A glutamate on an exposed helix lies at the center of this site on an Enterococcus helicase, with nonpolar side chains nearby and charged loops around the rim. The binder is a nanobody that meets this surface with its three CDR loops and part of its framework. None of these nanobodies has been made or assayed, so all structures and binding effects are predictions.

Target sequence: MKKVIVQYGGVSLNRLCQQLEENQIHLNAYANQLLRHPQLSLSADKQRAACVIVPLKELGLPQGGSLTEIFAAAPSYGLTCCTLEMALHFRLSYRQLANSTGLKSQGKAPAAAITIASVPLEKTDDFPKGFYVRRIDGVDWLRGYTCDARHQFAPDDLFLFQRRDPLSERLN

Starting nanobody: EVQLVESGGGLVQAGGSLRLFCAASGFISSDNLAAWLRQAPGKRREWVALISPEGRRRYADSVKDRFTISRDNAKNTVSLQMNSLKPEDTAIYFCARWLGLVKVLWGQGTQVTVSS

Predicted structure:
Amino acid sequence: MKKVIVQYGGVSLNRLCQQLEENQIHLNAYANQLLRHPQLSLSADKQRAACVIVPLKELGLPQGGSLTEIFAAAPSYGLTCCTLEMALHFRLSYRQLANSTGLKSQGKAPAAAITIASVPLEKTDDFPKGFYVRRIDGVDWLRGYTCDARHQFAPDDLFLFQRRDPLSERLN
Amino acid sequence: EVQLVESGGGLVQAGGSLRLFCAASGFISSDNLAAWLRQAPGKRREWVALISPEGRRRYADSVKDRFTISRDNAKNTVSLQMNSLKPEDTAIYFCARWLGLVKVLWGQGTQVTVSS
Repeated sequence: MKKVIVQYGGVSLNRLCQQLEENQIHLNAYANQLLRHPQLSLSADKQRAACVIVPLKELGLPQGGSLTEIFAAAPSYGLTCCTLEMALHFRLSYRQLANSTGLKSQGKAPAAAITIASVPLEKTDDFPKGFYVRRIDGVDWLRGYTCDARHQFAPDDLFLFQRRDPLSERLN
Repeated sequence: EVQLVESGGGLVQAGGSLRLFCAASGFISSDNLAAWLRQAPGKRREWVALISPEGRRRYADSVKDRFTISRDNAKNTVSLQMNSLKPEDTAIYFCARWLGLVKVLWGQGTQVTVSS
């Protein structure tokens, strides 16, 4: 697991979108759907979160798994979802992604991508579940993704999770 | 409100076996990820076995080859066969169902105690 501090909050959505453009970070159509969603929540105050970049094989998923299996496994490792706001700030601060080609494997996350684990805004599978980040042909991307319950992520696929304080965890 | 109800817990000697059983108190769809988790005193709740609606099984390394998760979608039940039990398997065992990506229905738990 790779430790990352994500600083977020205290920045309007309009300012965040301006920063993405100023940093030449490109968005796909799914990312724009997430940004326009009326339930997208932003923090008024600056905050920081201890996060980890983790391959699925380190979550007890040596053959990978579905998004539901990933989210079911993460709490046993002291991990919880990030927010969509955290993904925006993460992309702006994390510029160390390895470059990849523009070719995309059908139904699979691209190589060297990091998926930001977050609670979906909609229940339907045809609406984006959240963001992932990658660098393609020298271009930095913040992208939205969809998947259904049958989709399988690979064991080396990378997810960003937030560390949970063990003392704040509830049994019920 | 629908609840999950675990049964089959109890006291067993090391090396013994138990079968846990999970049923719902009302209607829920059988098209969801099901799991058994456990929590020992002073420890985080940890998953031990997962089973998809299609029957794909996953196990934590600590229980692999000793525990078997099964589901009966027609009866909407989930079970956990626990063999070669060890004192470190002592915990409260919970049944869980994912009603959405992050919405989880939990059971009340059943105590399993493995004596040396």

Residues are numbered sequentially along each chain, not by an antibody scheme. Every mutation is in the nanobody, and each mutant is built on and compared with the reference, the best design so far.

## Mutant 1

What follows from changing glutamate 54 to aspartate and arginine 57 to isoleucine, both in CDR2?

Result: Predicted binding is weaker. The shorter Asp54 loses the salt bridge to target Arg150, and binder Leu50 slips off the central glutamate, target Glu69. Position 57 makes no lasting contact either way, but neither mutation can be blamed alone.

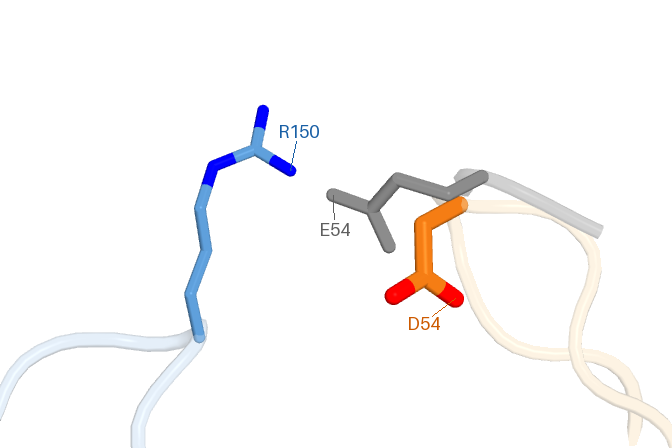
Glutamate 54 to aspartate near target Arg150, with the old side chain gray, the new one orange and target residues blue. In every panel, a dashed line is a polar contact in that particular model; a bond that most other predictions lack is treated as absent in the text.

## Mutant 2

How does leucine 101 to phenylalanine fare in CDR3?

Result: It ranks lower. Leu101 nestles among target Leu67, Thr68, Phe71 and Pro120, whereas the mutant cannot be placed reliably. This largely nonpolar patch may suit a branched side chain better than a ring.

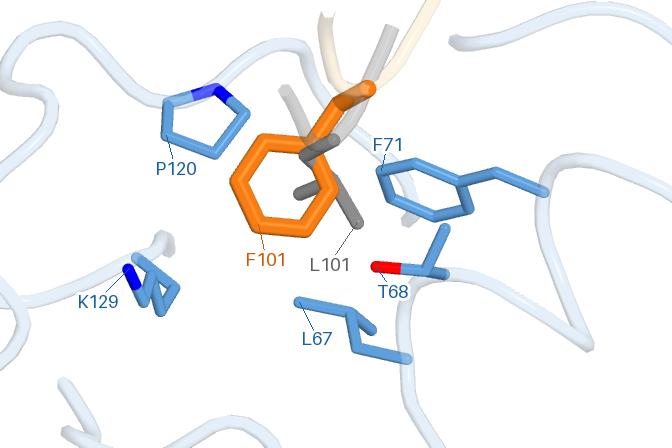
Leucine 101 to phenylalanine, with target Leu67, Thr68, Phe71 and Pro120.

## Mutant 3

What does arginine 56 to tyrosine do in CDR2?

Result: It is predicted to diminish binding sharply. Arg56 hydrogen-bonds to target Gln152, and with tyrosine no dependable binding mode emerges. Arginine's flexible reach and positive charge probably suit the surroundings of target Glu69.

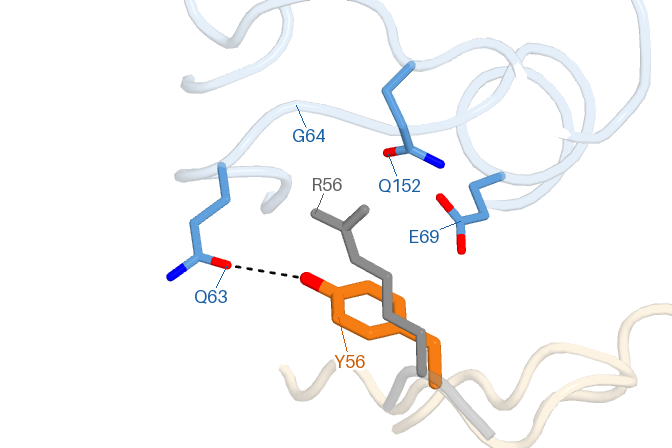
Arginine 56 to tyrosine, near target Glu69 and Gln152.

## Mutant 4

In CDR1, what is the effect of leucine 33 to glycine?

Result: Predicted affinity decreases greatly. Leu33 rests against target Thr68 and Glu69. Glycine has no side chain to cover that stretch of helix, which may be why the complex becomes uncertain.

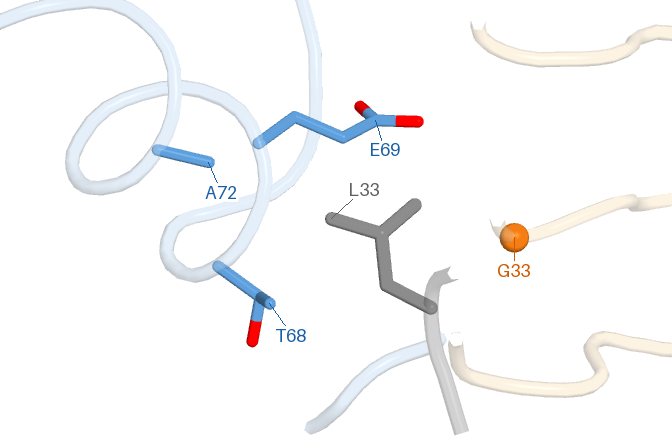
Leucine 33 to glycine, facing target Thr68, Glu69 and Ala72.

## Mutant 5

What about leucine 33 to phenylalanine together with glutamate 54 to aspartate?

Result: The pair ranks far lower. Both the packing against target Thr68 and Glu69 and the bridge to Arg150 are at stake, and no convincing complex forms. The ring may crowd the helix, though its effect is not isolated.

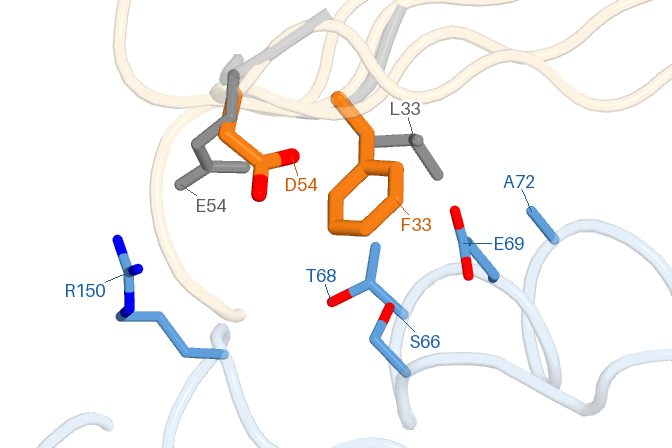
Leucine 33 to phenylalanine and glutamate 54 to aspartate, overlaid on the earlier design's pose near target Thr68, Glu69 and Arg150.

## Mutant 6

How does CDR2 respond to changing arginine 58 to histidine?

Result: Predicted binding is stronger, and this becomes the reference. Arg58 touches target Leu61, hydrogen-bonds to the Gly64 backbone and forms a salt bridge with Glu69. His58 keeps the Leu61 contact and both lies against Glu69 and hydrogen-bonds to it. A compact polar ring seems to fit better, even though binder Arg44 and Leu50 lose touch with target Gly78 and Glu69, respectively.

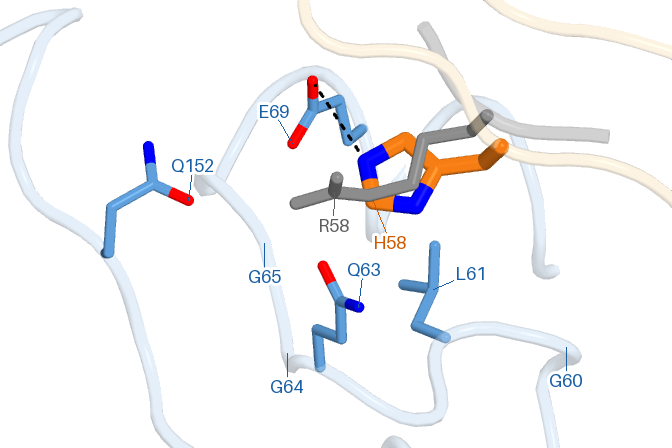
Arginine 58 to histidine, among target Leu61, Gly64 and Glu69.

## Mutant 7

Next door, what comes of tyrosine 59 to methionine?

Result: Predicted binding is about the same, so the reference stands. Tyr59 only grazes target Gly60 and Met59 has no lasting contact, so little changes at the interface.

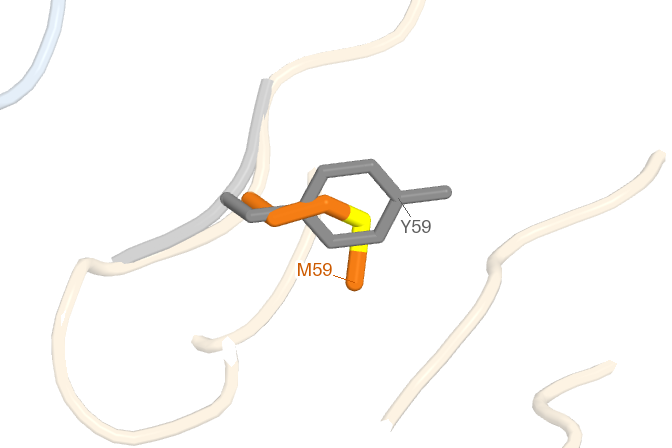
Tyrosine 59 to methionine, with no target residue near enough to draw.

## Mutant 8

What happens on changing glycine 100 to aspartate in CDR3?

Result: The mutation is predicted to boost binding and is carried forward. Gly100 merely brushes target Thr68, while Asp100 forms a salt bridge with target Lys123. That new charge pair is the likely source of the gain.

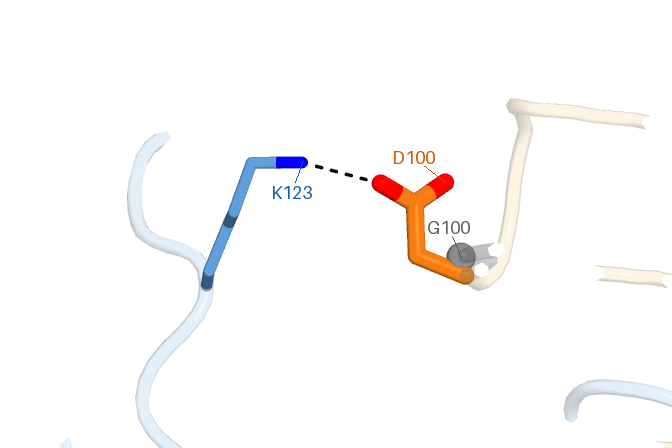
Glycine 100 to aspartate, beside target Lys123.

## Mutant 9

How do alanine 34 to glycine in CDR1 and tyrosine 59 to valine in CDR2 fare together?

Result: The mutant ranks higher and becomes the reference. Neither new residue holds a target contact, but binder Leu50 regains target Glu69, and binder Glu54 recovers a bridge to target Arg150 that had lapsed. The loops may settle differently, though neither mutation can take sole credit.

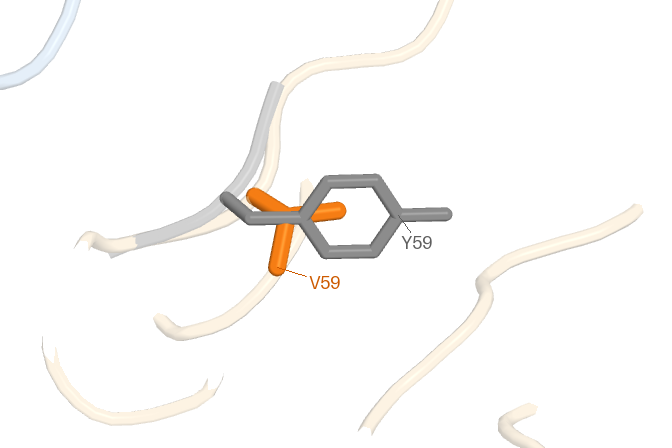
Tyrosine 59 to valine, with no target residue within drawing range.

## Mutant 10

What if leucine 33 to lysine is paired with valine 102 to methionine in CDR3?

Result: This is expected to hurt badly. Leu33 covers target Thr68 and Glu69 and Val102 meets target Val119, but the mutant has no trustworthy placement. A partly buried charge, a longer side chain at 102, or both could be responsible.

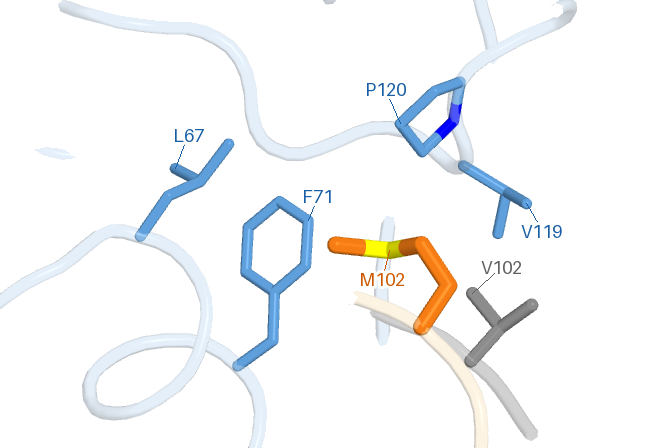
Valine 102 to methionine, near target Phe71, Val119 and Pro120.

## Mutant 11

On the current reference, what does leucine 101 to phenylalanine do?

Result: Predicted affinity decreases. Phe101 reaches the same target residues as leucine: Leu67, Thr68, Phe71 and Pro120. The contacts alone do not explain the loss, which may reflect a poorer match in shape.

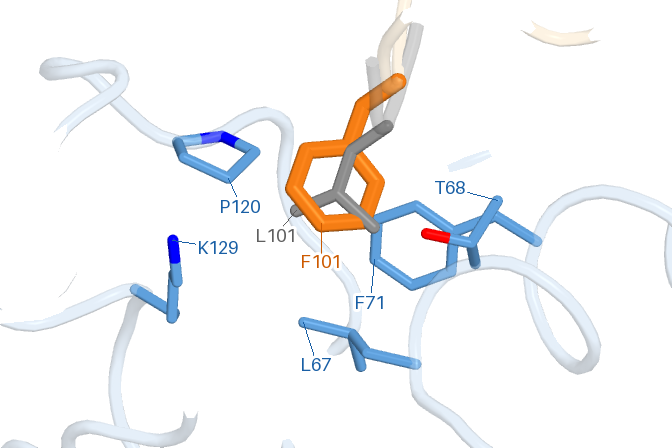
Leucine 101 to phenylalanine, amid target Leu67, Thr68, Phe71 and Pro120.

## Mutant 12

What does glutamate 54 to aspartate do by itself?

Result: The ranking is essentially unchanged, and Glu54 stays. Asp54 gives up both packing and the salt bridge with target Arg150, so that pairing appears dispensable here. The losses in mutants 1 and 5 may therefore stem from the accompanying mutations, although the reference differs.

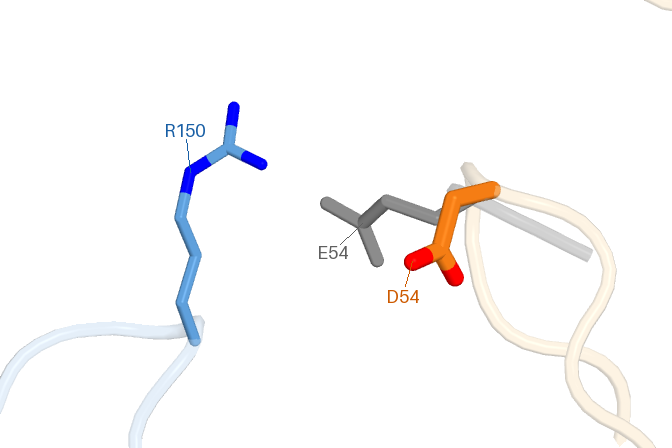
Glutamate 54 to aspartate, next to target Arg150.

## Mutant 13

How does aspartate 100 to proline compare?

Result: Predicted binding is much weaker. Proline cannot pair with target Lys123, and the docking becomes unreliable. Since glycine supports a modelled complex without that bridge, proline's rigid backbone may also distort CDR3.

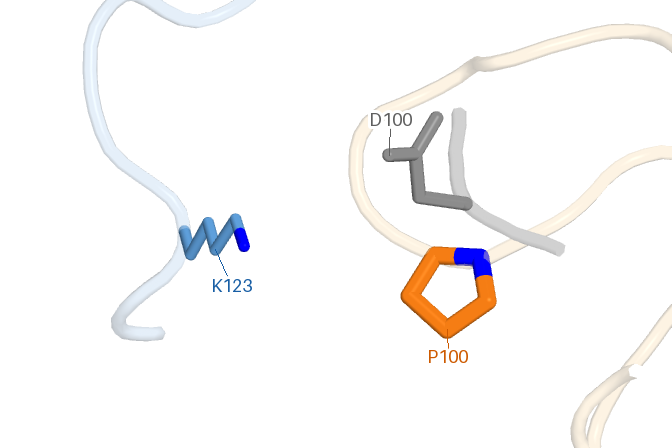
Aspartate 100 to proline, beside target Lys123.

## Mutant 14

Also in CDR3, what follows from tryptophan 98 to threonine?

Result: The mutant ranks far lower. Trp98 lies across target Thr68 and Ala72, and without it the binding mode is unresolved. Threonine is probably too small to replace the broad ring.

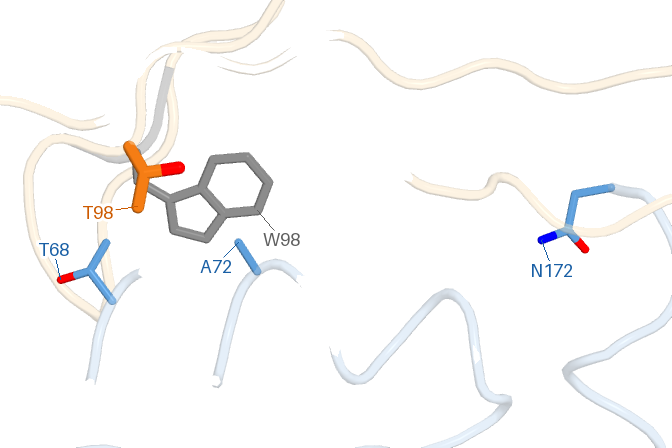
Tryptophan 98 to threonine, with target Thr68 and Ala72.

## Mutant 15

What is the effect of serine 52 to lysine in CDR2?

Result: It is predicted to diminish binding severely. Ser52 just skims target Glu69, and although lysine offers an opposite charge, no credible complex emerges. There may be too little room for a long side chain.

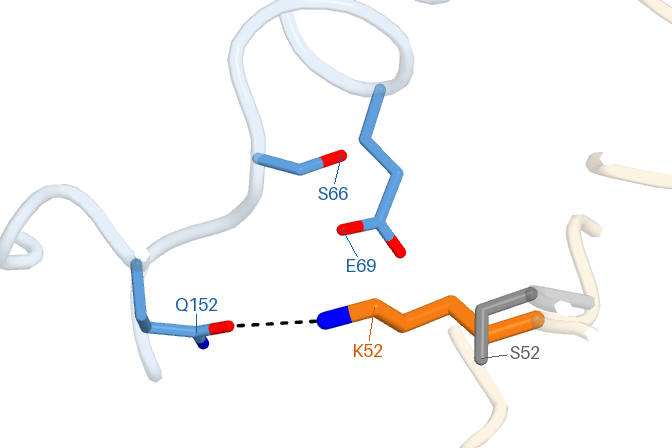
Serine 52 to lysine, near target Ser66, Glu69 and Gln152.

## Mutant 16

In the same loop, how does leucine 50 to threonine fare?

Result: Predicted affinity decreases steeply. Thr50 loses leucine's contact with target Glu69, and binder Arg44 leaves target Gly78. Mutant 6 sheds the same contacts yet ranks higher, so they are an incomplete explanation; leucine may also brace neighboring binder residues.

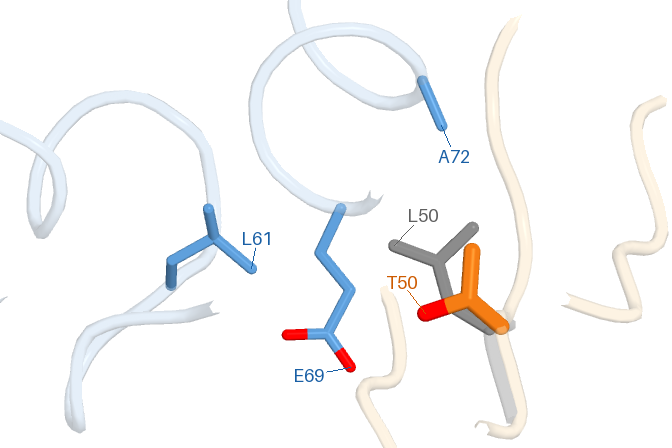
Leucine 50 to threonine, with target Leu61, Glu69 and Ala72.

## Mutant 17

What comes of leucine 33 to threonine?

Result: It is expected to hurt greatly. Thr33 scarcely reaches target Thr68 and Glu69, where leucine sits snugly. As with glycine, the likely problem is too little nonpolar bulk.

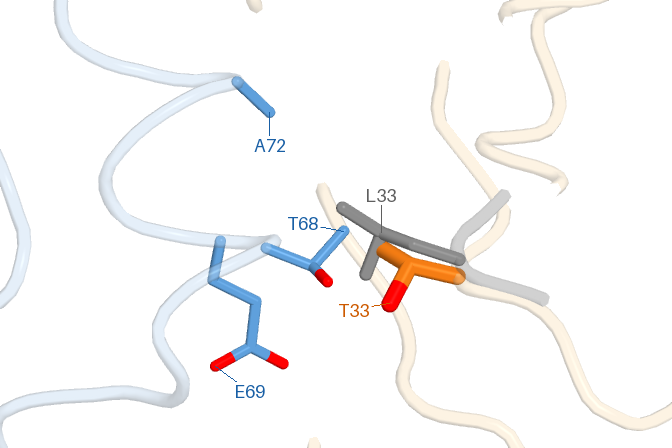
Leucine 33 to threonine, facing target Thr68, Glu69 and Ala72.

## What the target favors

The best design is mutant 9, which carries alanine 34 to glycine, arginine 58 to histidine, tyrosine 59 to valine and glycine 100 to aspartate. It ranks far higher than the starting nanobody, and its interface is modelled with confidence.

Final nanobody: EVQLVESGGGLVQAGGSLRLFCAASGFISSDNLGAWLRQAPGKRREWVALISPEGRRHVADSVKDRFTISRDNAKNTVSLQMNSLKPEDTAIYFCARWLDLVKVLWGQGTQVTVSS

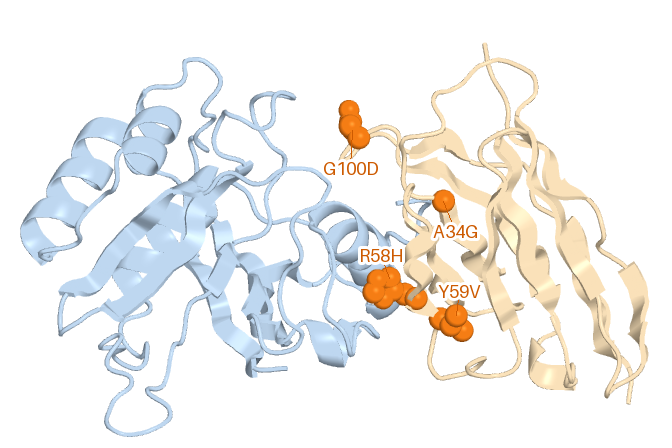
The whole final complex, with the target pale blue, the binder pale orange and side chains that differ from the start as orange spheres.

The predictions favor well-fitted nonpolar cover for the target helix around Thr68 and Glu69, supplied by binder Leu33, Leu50, Trp98 and Leu101. Around this core they favor binder Arg56 and His58, both engaging target Glu69 in the final model, and Asp100 opposite target Lys123. Framework Arg44 and Trp47 also contact the target, but are never varied.

Binder positions 54 and 59 appear more forgiving, and Gly34 and Val59 are favored as a pair. The predictions argue against shrinking positions 33, 50 or 98, placing tyrosine at 56 or phenylalanine at 101, introducing lysine at 52, or putting proline at 100.